Target, a putative acetyltransferase from the PVC group of bacteria: MEVREIAYQSPEYQAELELRNQVLRIPLGLCVYDDPLDEEHDQWHYGLFNGQQLVGCVIALPKSPTHVKLRQMAIDASQQKSGCGRLLLTTVEQQLVGRGISSIELAARAVVAEFYEKLGYHRCGDEFVEVGIAHITMQKQLS

Starting binder, a nanobody: EVQLVESGGGVVQPGGSLRLSCVASRIGYRLIIIAWYRQTPGNQRDWLATITIKGNAYYADSVKGRFTVSRDNAKNTVYLQMNSLRPEDTALYYCRDPDFDYWGQGTLVTVSS

Modelled complex:
Amino acid sequence: MEVREIAYQSPEYQAELELRNQVLRIPLGLCVYDDPLDEEHDQWHYGLFNGQQLVGCVIALPKSPTHVKLRQMAIDASQQKSGCGRLLLTTVEQQLVGRGISSIELAARAVVAEFYEKLGYHRCGDEFVEVGIAHITMQKQLS
Amino acid sequence: EVQLVESGGGVVQPGGSLRLSCVASRIGYRLIIIAWYRQTPGNQRDWLATITIKGNAYYADSVKGRFTVSRDNAKNTVYLQMNSLRPEDTALYYCRDPDFDYWGQGTLVTVSS
Repeated sequence: MEVREIAYQSPEYQAELELRNQVLRIPLGLCVYDDPLDEEHDQWHYGLFNGQQLVGCVIALPKSPTHVKLRQMAIDASQQKSGCGRLLLTTVEQQLVGRGISSIELAARAVVAEFYEKLGYHRCGDEFVEVGIAHITMQKQLS
Repeated sequence: EVQLVESGGGVVQPGGSLRLSCVASRIGYRLIIIAWYRQTPGNQRDWLATITIKGNAYYADSVKGRFTVSRDNAKNTVYLQMNSLRPEDTALYYCRDPDFDYWGQGTLVTVSS
């Protein structure tokens, strides 16, 4: 499996949108095509590929020259519990260091916060609840 | 680049009501999921309520039954209706887009006789 950057509005971006829709939006009764997609042109999109098939994605939203928020992390249901999330996230972290990023934040579902804690993230407040699922902000300093 | 803007705060007597509003600073930025918070000095922000663009709403136990979150999609505006206000509800109130992590500057609510 390979992690690659996805170009905005490429064919791979369309695959990213469909994966996000299936994993993140449909379970909430929402549609990804209602999202403010025109805001995504200056964010960094990463895909996890098995050959040509997109099986995971995450977006890095720059908040400052050295700080990003990760958003829209999605892993295809067929790859759940296969270590794909760890591979995607650790590879993206390495690429972000190469871009001069020194810290990351994300919002995690509380039920999976331990996954991020094992990867060096820590809880830092600003929780919310949606569809009965608590989310909490987590942060990591990159060296 | 996008800021959220809260309004509708003020001074109210105990038992009174206020309605807060949340809008985006950029025309055309659609509010998909919005969460409300409040903060008192020296404390973390407390989550109060969340609403999705489809109108599904979720509440913290501390405000359930007294606060109602709603939206008018034609105006791209989210509201927090606060009823039966108590002195303990005195705080700075924020709306947040938790996906892009956009916040407002906050609107002050004071519950005092």

The site combines an acidic stretch of the target (Asp34 to Glu39), a basic patch (Arg25, Lys63, Lys69, Arg71) and a strand with its flanking loops (Asp126 to Gly132). The binder's CDR1 loop faces the first, CDR3 the second, and CDR2 and framework residues the third. Numbering runs sequentially along each chain, not by an antibody scheme. All structures and binding effects here are computed predictions, not measurements.

Say we engineer Tyr29→Phe into the starting binder, our first working design. This CDR1 tyrosine rests against target Pro36 and Glu39. Gain, loss, or no real change in binding?

Prediction: A large loss. Phenylalanine keeps both contacts, though binder Ile33 loses target Leu30. The contacts explain little, but a polar tip may suit this acidic neighborhood.

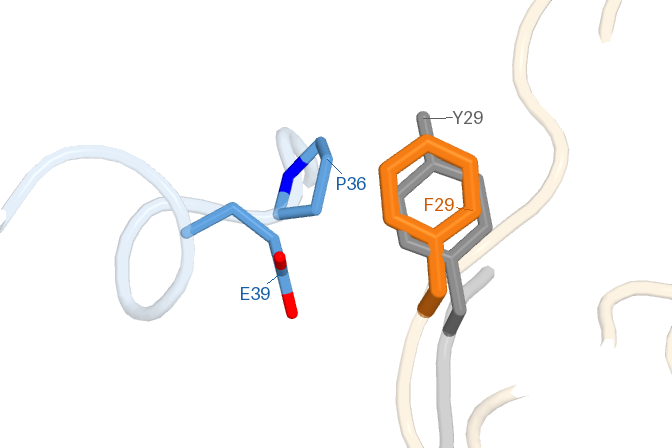
Tyr29→Phe beside target Pro36 and Glu39, with the old side chain gray, the new one orange and target residues blue. Dashes in these pictures mark polar contacts in a single prediction; the text counts only contacts that most of the models share.

Binder Asn56, in CDR2, only grazes target Leu28. Is Asn56→Ile affinity-enhancing, affinity-reducing, or neutral?

Prediction: Neutral. Isoleucine finds no lasting partner, so the position seems peripheral. The working design stays.

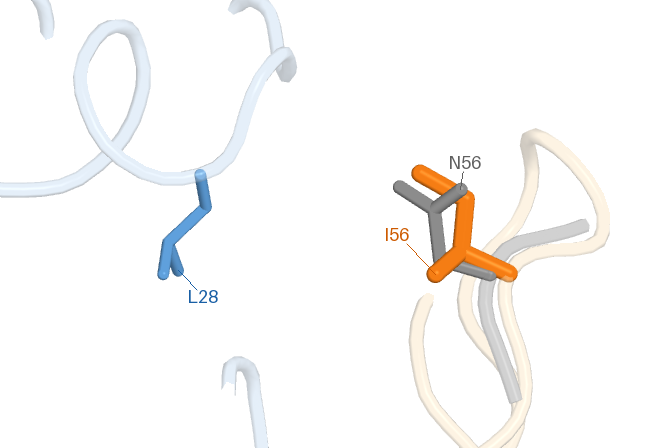
Asn56→Ile near target Leu28.

Binder Asp99, in CDR3, forms salt bridges with target Arg25 and Arg71 and a backbone hydrogen bond to Lys69, while lying near Asp35. Does Asp99→Tyr lose or gain affinity?

Prediction: It loses a great deal. No reliable bound arrangement emerges. A bulky, neutral ring presumably cannot replace a carboxylate held between two arginines.

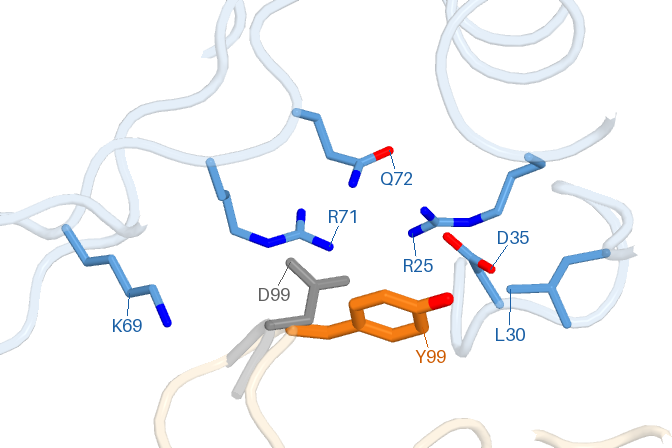
Asp99→Tyr among target Arg25, Asp35, Lys69 and Arg71.

Binder Tyr58, in CDR2, lies against target Glu130 and Val131. Binder Pro98, in CDR3, touches target Phe128 and hydrogen-bonds through its backbone to Lys69. Does Tyr58→Phe/Pro98→Gln make the binder stick better?

Prediction: No, it makes binding far worse. The complex cannot be modelled with confidence, and either substitution could be responsible.

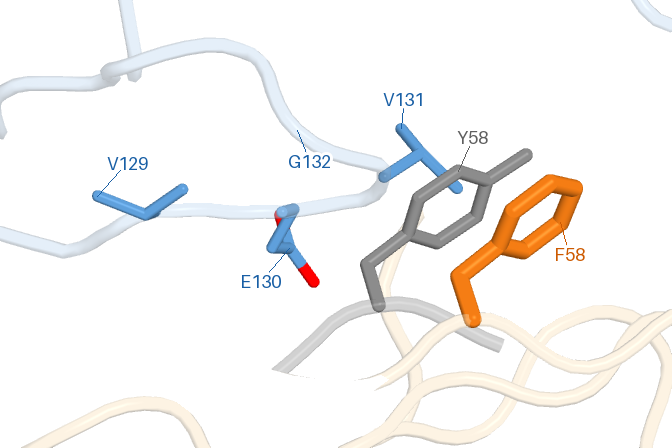
Tyr58→Phe beside target Val129, Glu130, Val131 and Gly132.

Binder Pro98 meets target Phe128 and Lys69, while binder Asp101 leans on Lys69 near the like-charged Glu105. What happens to binding with Pro98→Val/Asp101→Ser?

Prediction: It is roughly unchanged. Valine preserves proline's contacts, and serine stays against target Lys69 while adding a backbone hydrogen bond to Lys63. Compact replacements appear tolerable together, but are not kept.

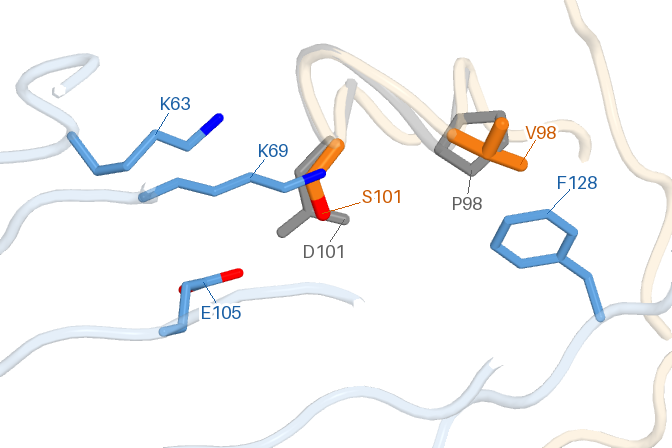
Pro98→Val/Asp101→Ser with target Lys63, Lys69, Glu105 and Phe128.

Say we introduce Tyr29→Arg, replacing the ring that rests on target Pro36 and Glu39. Gain, loss, or no real change?

Prediction: Gain. Arginine keeps both contacts and adds a salt bridge to target Glu39, which also gains a hydrogen bond from binder Tyr102. A long chain with a positive tip probably supplies both packing and charge pairing. This becomes the working design.

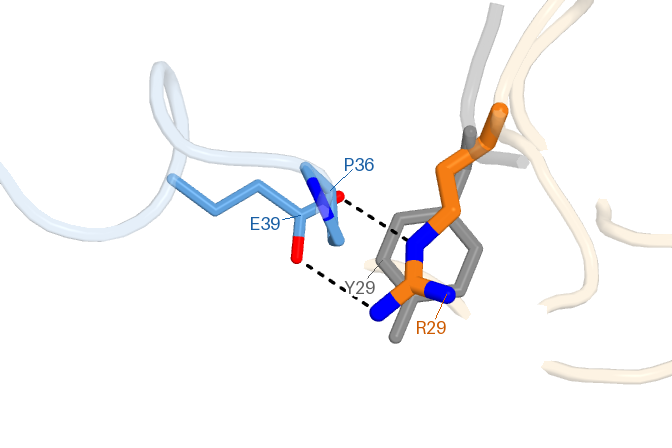
Tyr29→Arg beside target Pro36 and Glu39.

In CDR2, binder Ile53 brushes target Leu30, and binder Tyr58 lies on target Glu130 and Val131. Would you classify Ile53→Tyr/Tyr58→Phe as enhancing, reducing, or neutral?

Prediction: Strongly affinity-reducing. The new tyrosine reaches target Asp34 and phenylalanine keeps the old contacts, but binder Lys54 loses target Leu30. Both candidates containing Phe58 fare badly, which casts suspicion on the missing hydroxyl without isolating it.

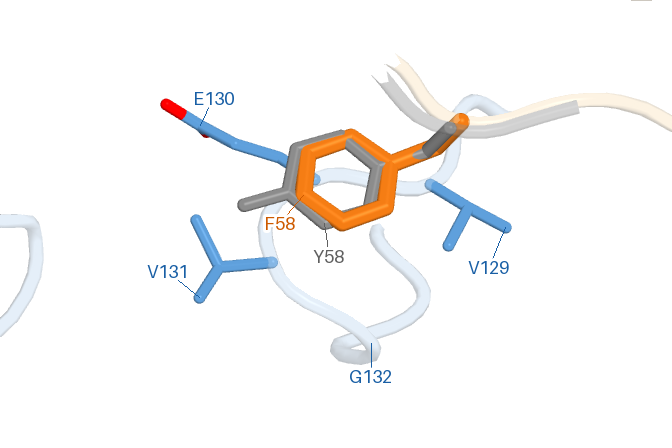
Tyr58→Phe with target Val129 to Gly132.

Binder Arg30, in CDR1, lies against target Asp34 and hydrogen-bonds to its backbone. Does Arg30→Tyr lose or gain affinity relative to the working design?

Prediction: It loses heavily. Tyrosine hardly reaches target Asp34, and the hydrogen bond disappears. The acidic stretch likely favors a flexible, positive donor here.

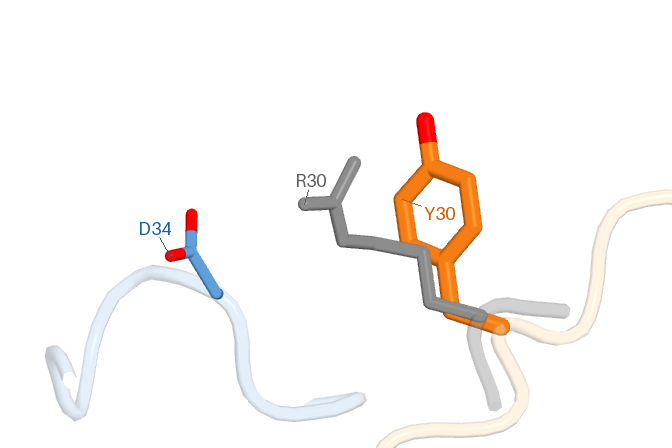
Arg30→Tyr beside target Asp34.

Binder Ile32, also in CDR1, sits against target Asp35. Does Ile32→Leu make the binder stick better?

Prediction: No, binding becomes much worse. Leucine shifts to target Pro36. Some contacts form elsewhere, but binder Arg30 and Asp99 lose hydrogen bonds to target Asp34 and Gln72, respectively. Moving the side chain's branch point may unsettle the loop.

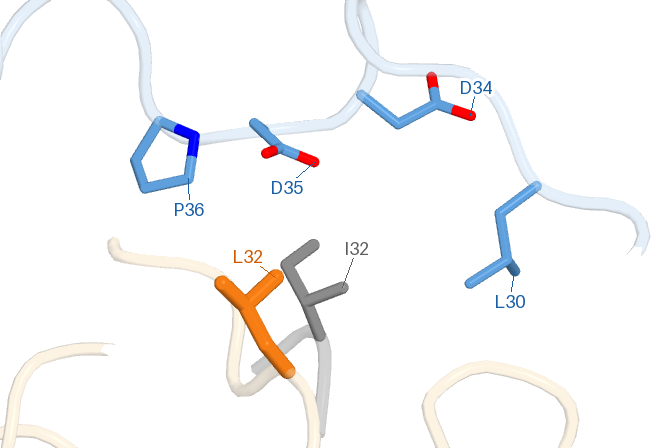
Ile32→Leu among target Leu30, Asp34, Asp35 and Pro36.

Binder Ile32 touches target Asp35. Binder Phe100, in CDR3, nestles among target Pro36, Leu61 and Arg71, with a backbone hydrogen bond to Lys63. What happens with Ile32→Val/Phe100→Tyr?

Prediction: Binding improves. Valine only skims target Asp34, Asp35 and Pro36, while tyrosine keeps the ring's contacts and hydrogen-bonds to Gln43. Binder Lys54 gains a salt bridge to target Asp34, though binder Tyr102 loses its bond to Glu39. This candidate cannot apportion the credit, and both substitutions enter the working design.

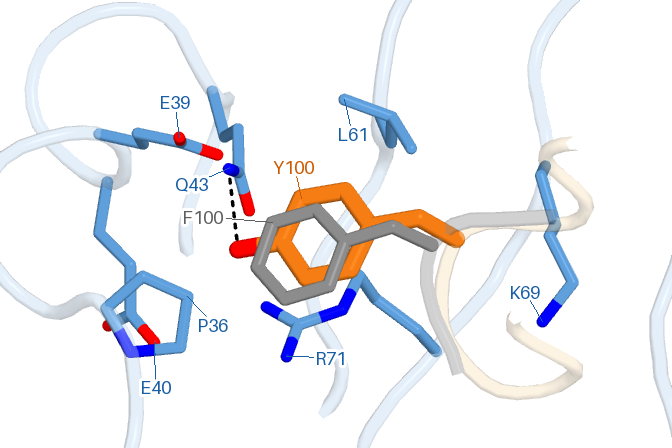
Phe100→Tyr among target Pro36, Gln43, Leu61 and Arg71.

Say we make Asp101→Gln. The aspartate now rests on target Lys69, near Glu105, with a backbone hydrogen bond to Lys63. Gain, loss, or no real change?

Prediction: A large loss. Glutamine still touches target Lys69, but the Lys63 bond goes, as do the backbone bonds from binder Pro98 and Asp99 to Lys69 and the salt bridge from binder Arg45 to target Asp126. Since serine was tolerated in a pair, extra length seems a likelier cause than lost charge.

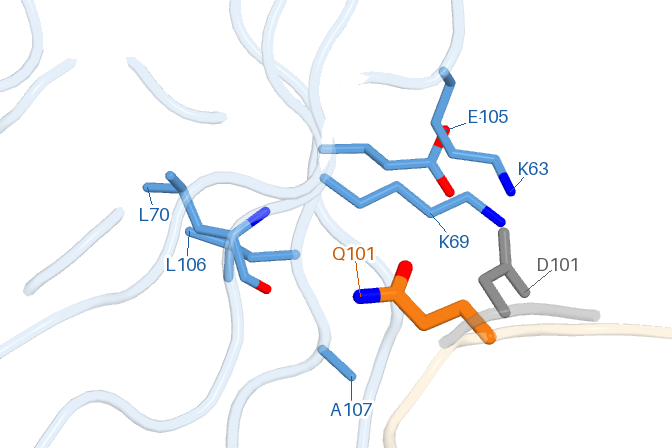
Asp101→Gln near target Lys63, Lys69 and Glu105.

Binder Ile33, in CDR1, contacts target Leu30, and binder Ile53 now contacts target Asp34. Is Ile33→Val/Ile53→Lys enhancing, reducing, or neutral?

Prediction: Strongly affinity-reducing. Valine meets target Glu130 instead, and lysine scarcely touches Asp34 despite its opposite charge. Binder Arg26, Arg29 and Arg30 each lose a contact, suggesting a displaced CDR1, though neither substitution can be singled out.

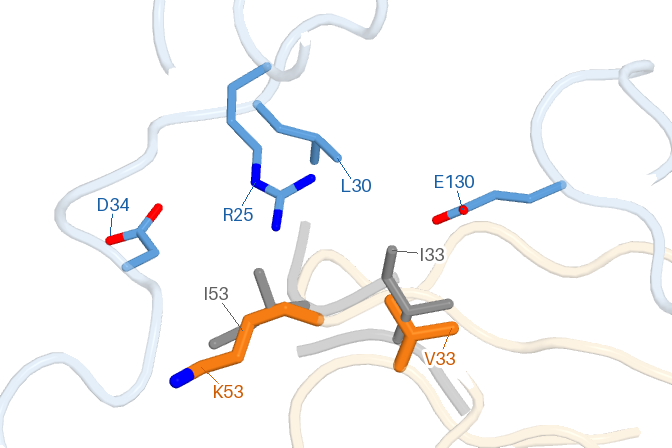
Ile33→Val/Ile53→Lys with target Arg25, Leu30, Asp34 and Glu130.

Binder Val32 lightly touches target Asp34, Asp35 and Pro36. Does Val32→Arg lose or gain affinity?

Prediction: It loses substantially. Arginine lies against target Pro36 and approaches the like-charged Arg71, while binder Arg26 loses its salt bridges to target Asp38 and Glu39. Repulsion may contribute, and the leucine result suggests that shape matters too.

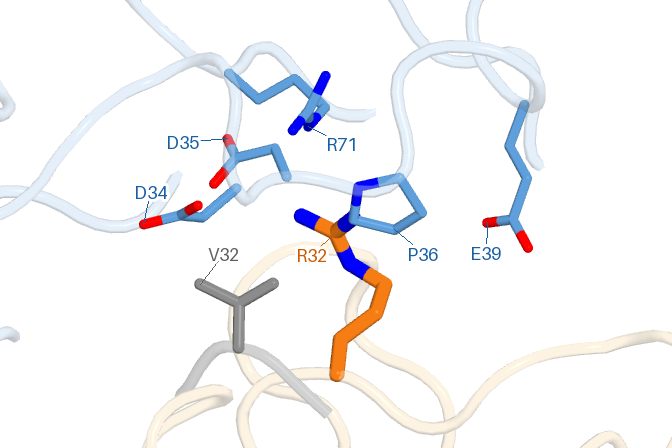
Val32→Arg among target Asp34, Asp35, Pro36, Glu39 and Arg71.

Binder Tyr58 still lies against target Glu130 and Val131. Does Tyr58→Asp make the binder stick better?

Prediction: Yes, it improves binding. Aspartate touches target Val129 and Val131 and hydrogen-bonds to the backbone of Val131 and Gly132. Binder Tyr37 and Thr50 also add contacts with target Asp126 and Val129, respectively. A short acceptor probably suits this loop's backbone amides better than a ring does. Asp58 joins the working design.

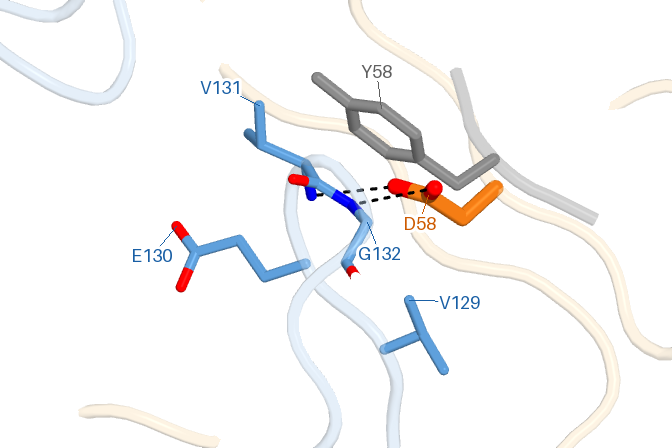
Tyr58→Asp beside target Val129, Glu130, Val131 and Gly132.

Binder Tyr100 fits against target Pro36, Leu61 and Arg71, bonding to Gln43 and, through its backbone, Lys63. What happens to binding with Tyr100→Ser?

Prediction: Little changes. Serine retains only the backbone bond, but binder Asp99 gains hydrogen bonds to target Arg71 and Gln72. These may compensate, or the ring may matter less than its contacts suggest. The working design stays.

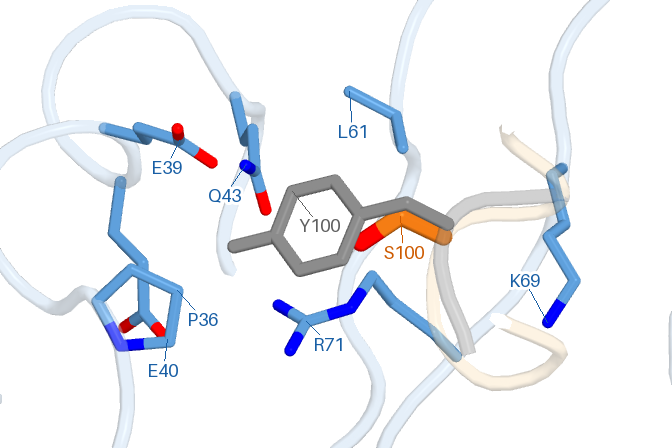
Tyr100→Ser among target Pro36, Gln43, Leu61 and Arg71.

Say we engineer Arg29→Val/Ile33→Tyr into the binder. Its Arg29 touches target Pro36 and pairs with Glu39, and its Ile33 now rests on target Glu130. Gain, loss, or no real change?

Prediction: Loss. Valine gives up the salt bridge and only grazes target Glu39. Tyrosine hydrogen-bonds to target Arg25 and Asp35 and touches Leu30 and Glu130. Losing arginine plausibly outweighs these additions, but tyrosine's own effect is unknown.

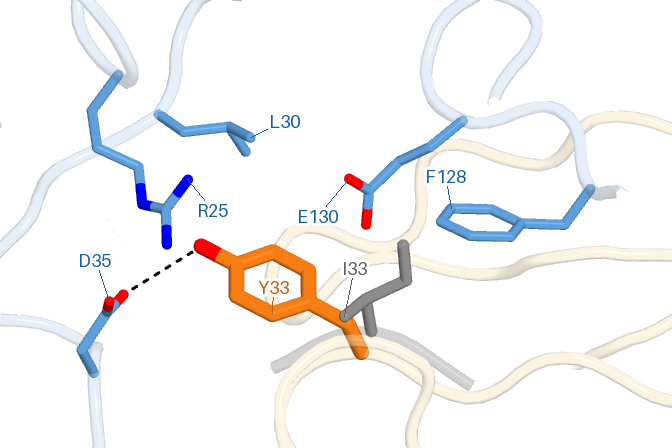
Ile33→Tyr among target Arg25, Leu30, Asp35 and Glu130.

Binder Ala35, at the end of CDR1, just reaches target Phe128. Is Ala35→Leu enhancing, reducing, or neutral?

Prediction: Neutral. Leucine settles against target Phe128, but binder Trp47 and Thr50 lose contacts with target Glu127 and Val129, respectively. The extra bulk seems to trade one contact for another, and is not kept.

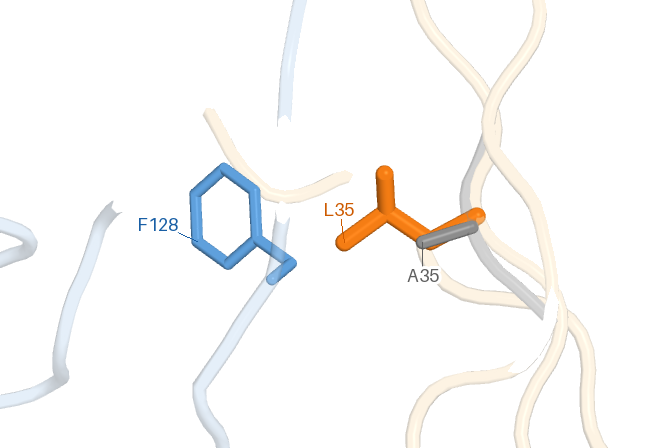
Ala35→Leu beside target Phe128.

Binder Tyr100 hydrogen-bonds to target Gln43 while its ring meets Pro36, Leu61 and Arg71. Does the reversion Tyr100→Phe lose or gain affinity?

Prediction: Neither gain nor loss. Phenylalanine keeps the packing without the Gln43 bond, and binder Asp99 gains a bond to target Gln72. The hydroxyl appears dispensable, hinting that Val32 drove the earlier paired gain, although Asp58 has arrived since. Tyr100 stays.

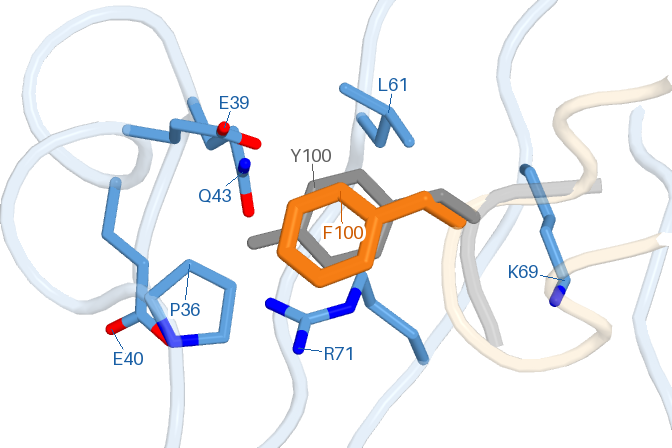
Tyr100→Phe among target Pro36, Gln43, Leu61 and Arg71.

The best design carries Tyr29→Arg/Ile32→Val/Tyr58→Asp/Phe100→Tyr. It has a confidently modelled interface and is predicted to bind far better than the starting nanobody.

Its sequence: EVQLVESGGGVVQPGGSLRLSCVASRIGRRLVIIAWYRQTPGNQRDWLATITIKGNADYADSVKGRFTVSRDNAKNTVYLQMNSLRPEDTALYYCRDPDYDYWGQGTLVTVSS

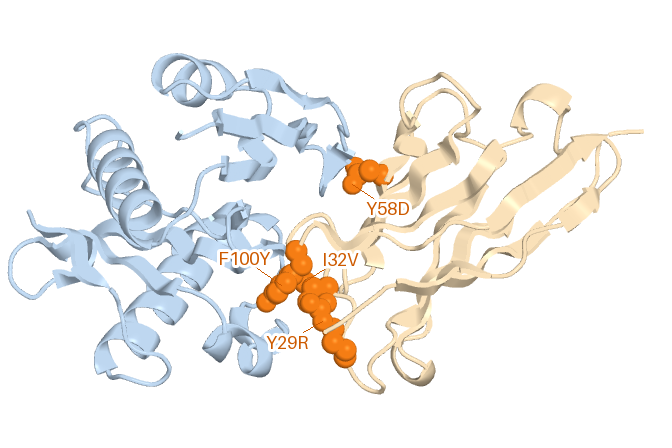
The final complex, with the target pale blue, the binder pale orange and side chains that differ from the start as orange spheres.

Against the target's acidic stretch, the predictions favor arginine at binder positions 29 and 30, supported by binder Arg26 and Lys54. Position 32 appears to need a compact residue branched close to the backbone, such as valine. The target's basic patch favors binder Asp99 between its two arginines and a short side chain at 101, which seems to preserve the CDR3 backbone bonds to target Lys63 and Lys69. Position 100 is permissive, accepting tyrosine, phenylalanine or serine.

Along the target strand, the predictions favor binder Asp58 bonding to the backbone of target Val131 and Gly132. Binder Tyr37, Arg45, Trp47, Thr50 and Arg96 also hold this region in the models, though none was varied.

The predictions argue against phenylalanine at binder position 29, tyrosine at 30 or 99, leucine or arginine at 32, and glutamine at 101. Substitutions at 33 and 53, Phe58 and Gln98 fared poorly only in pairs, so they remain suspects. Added hydrophobic bulk at 35 or 56 brings no predicted benefit.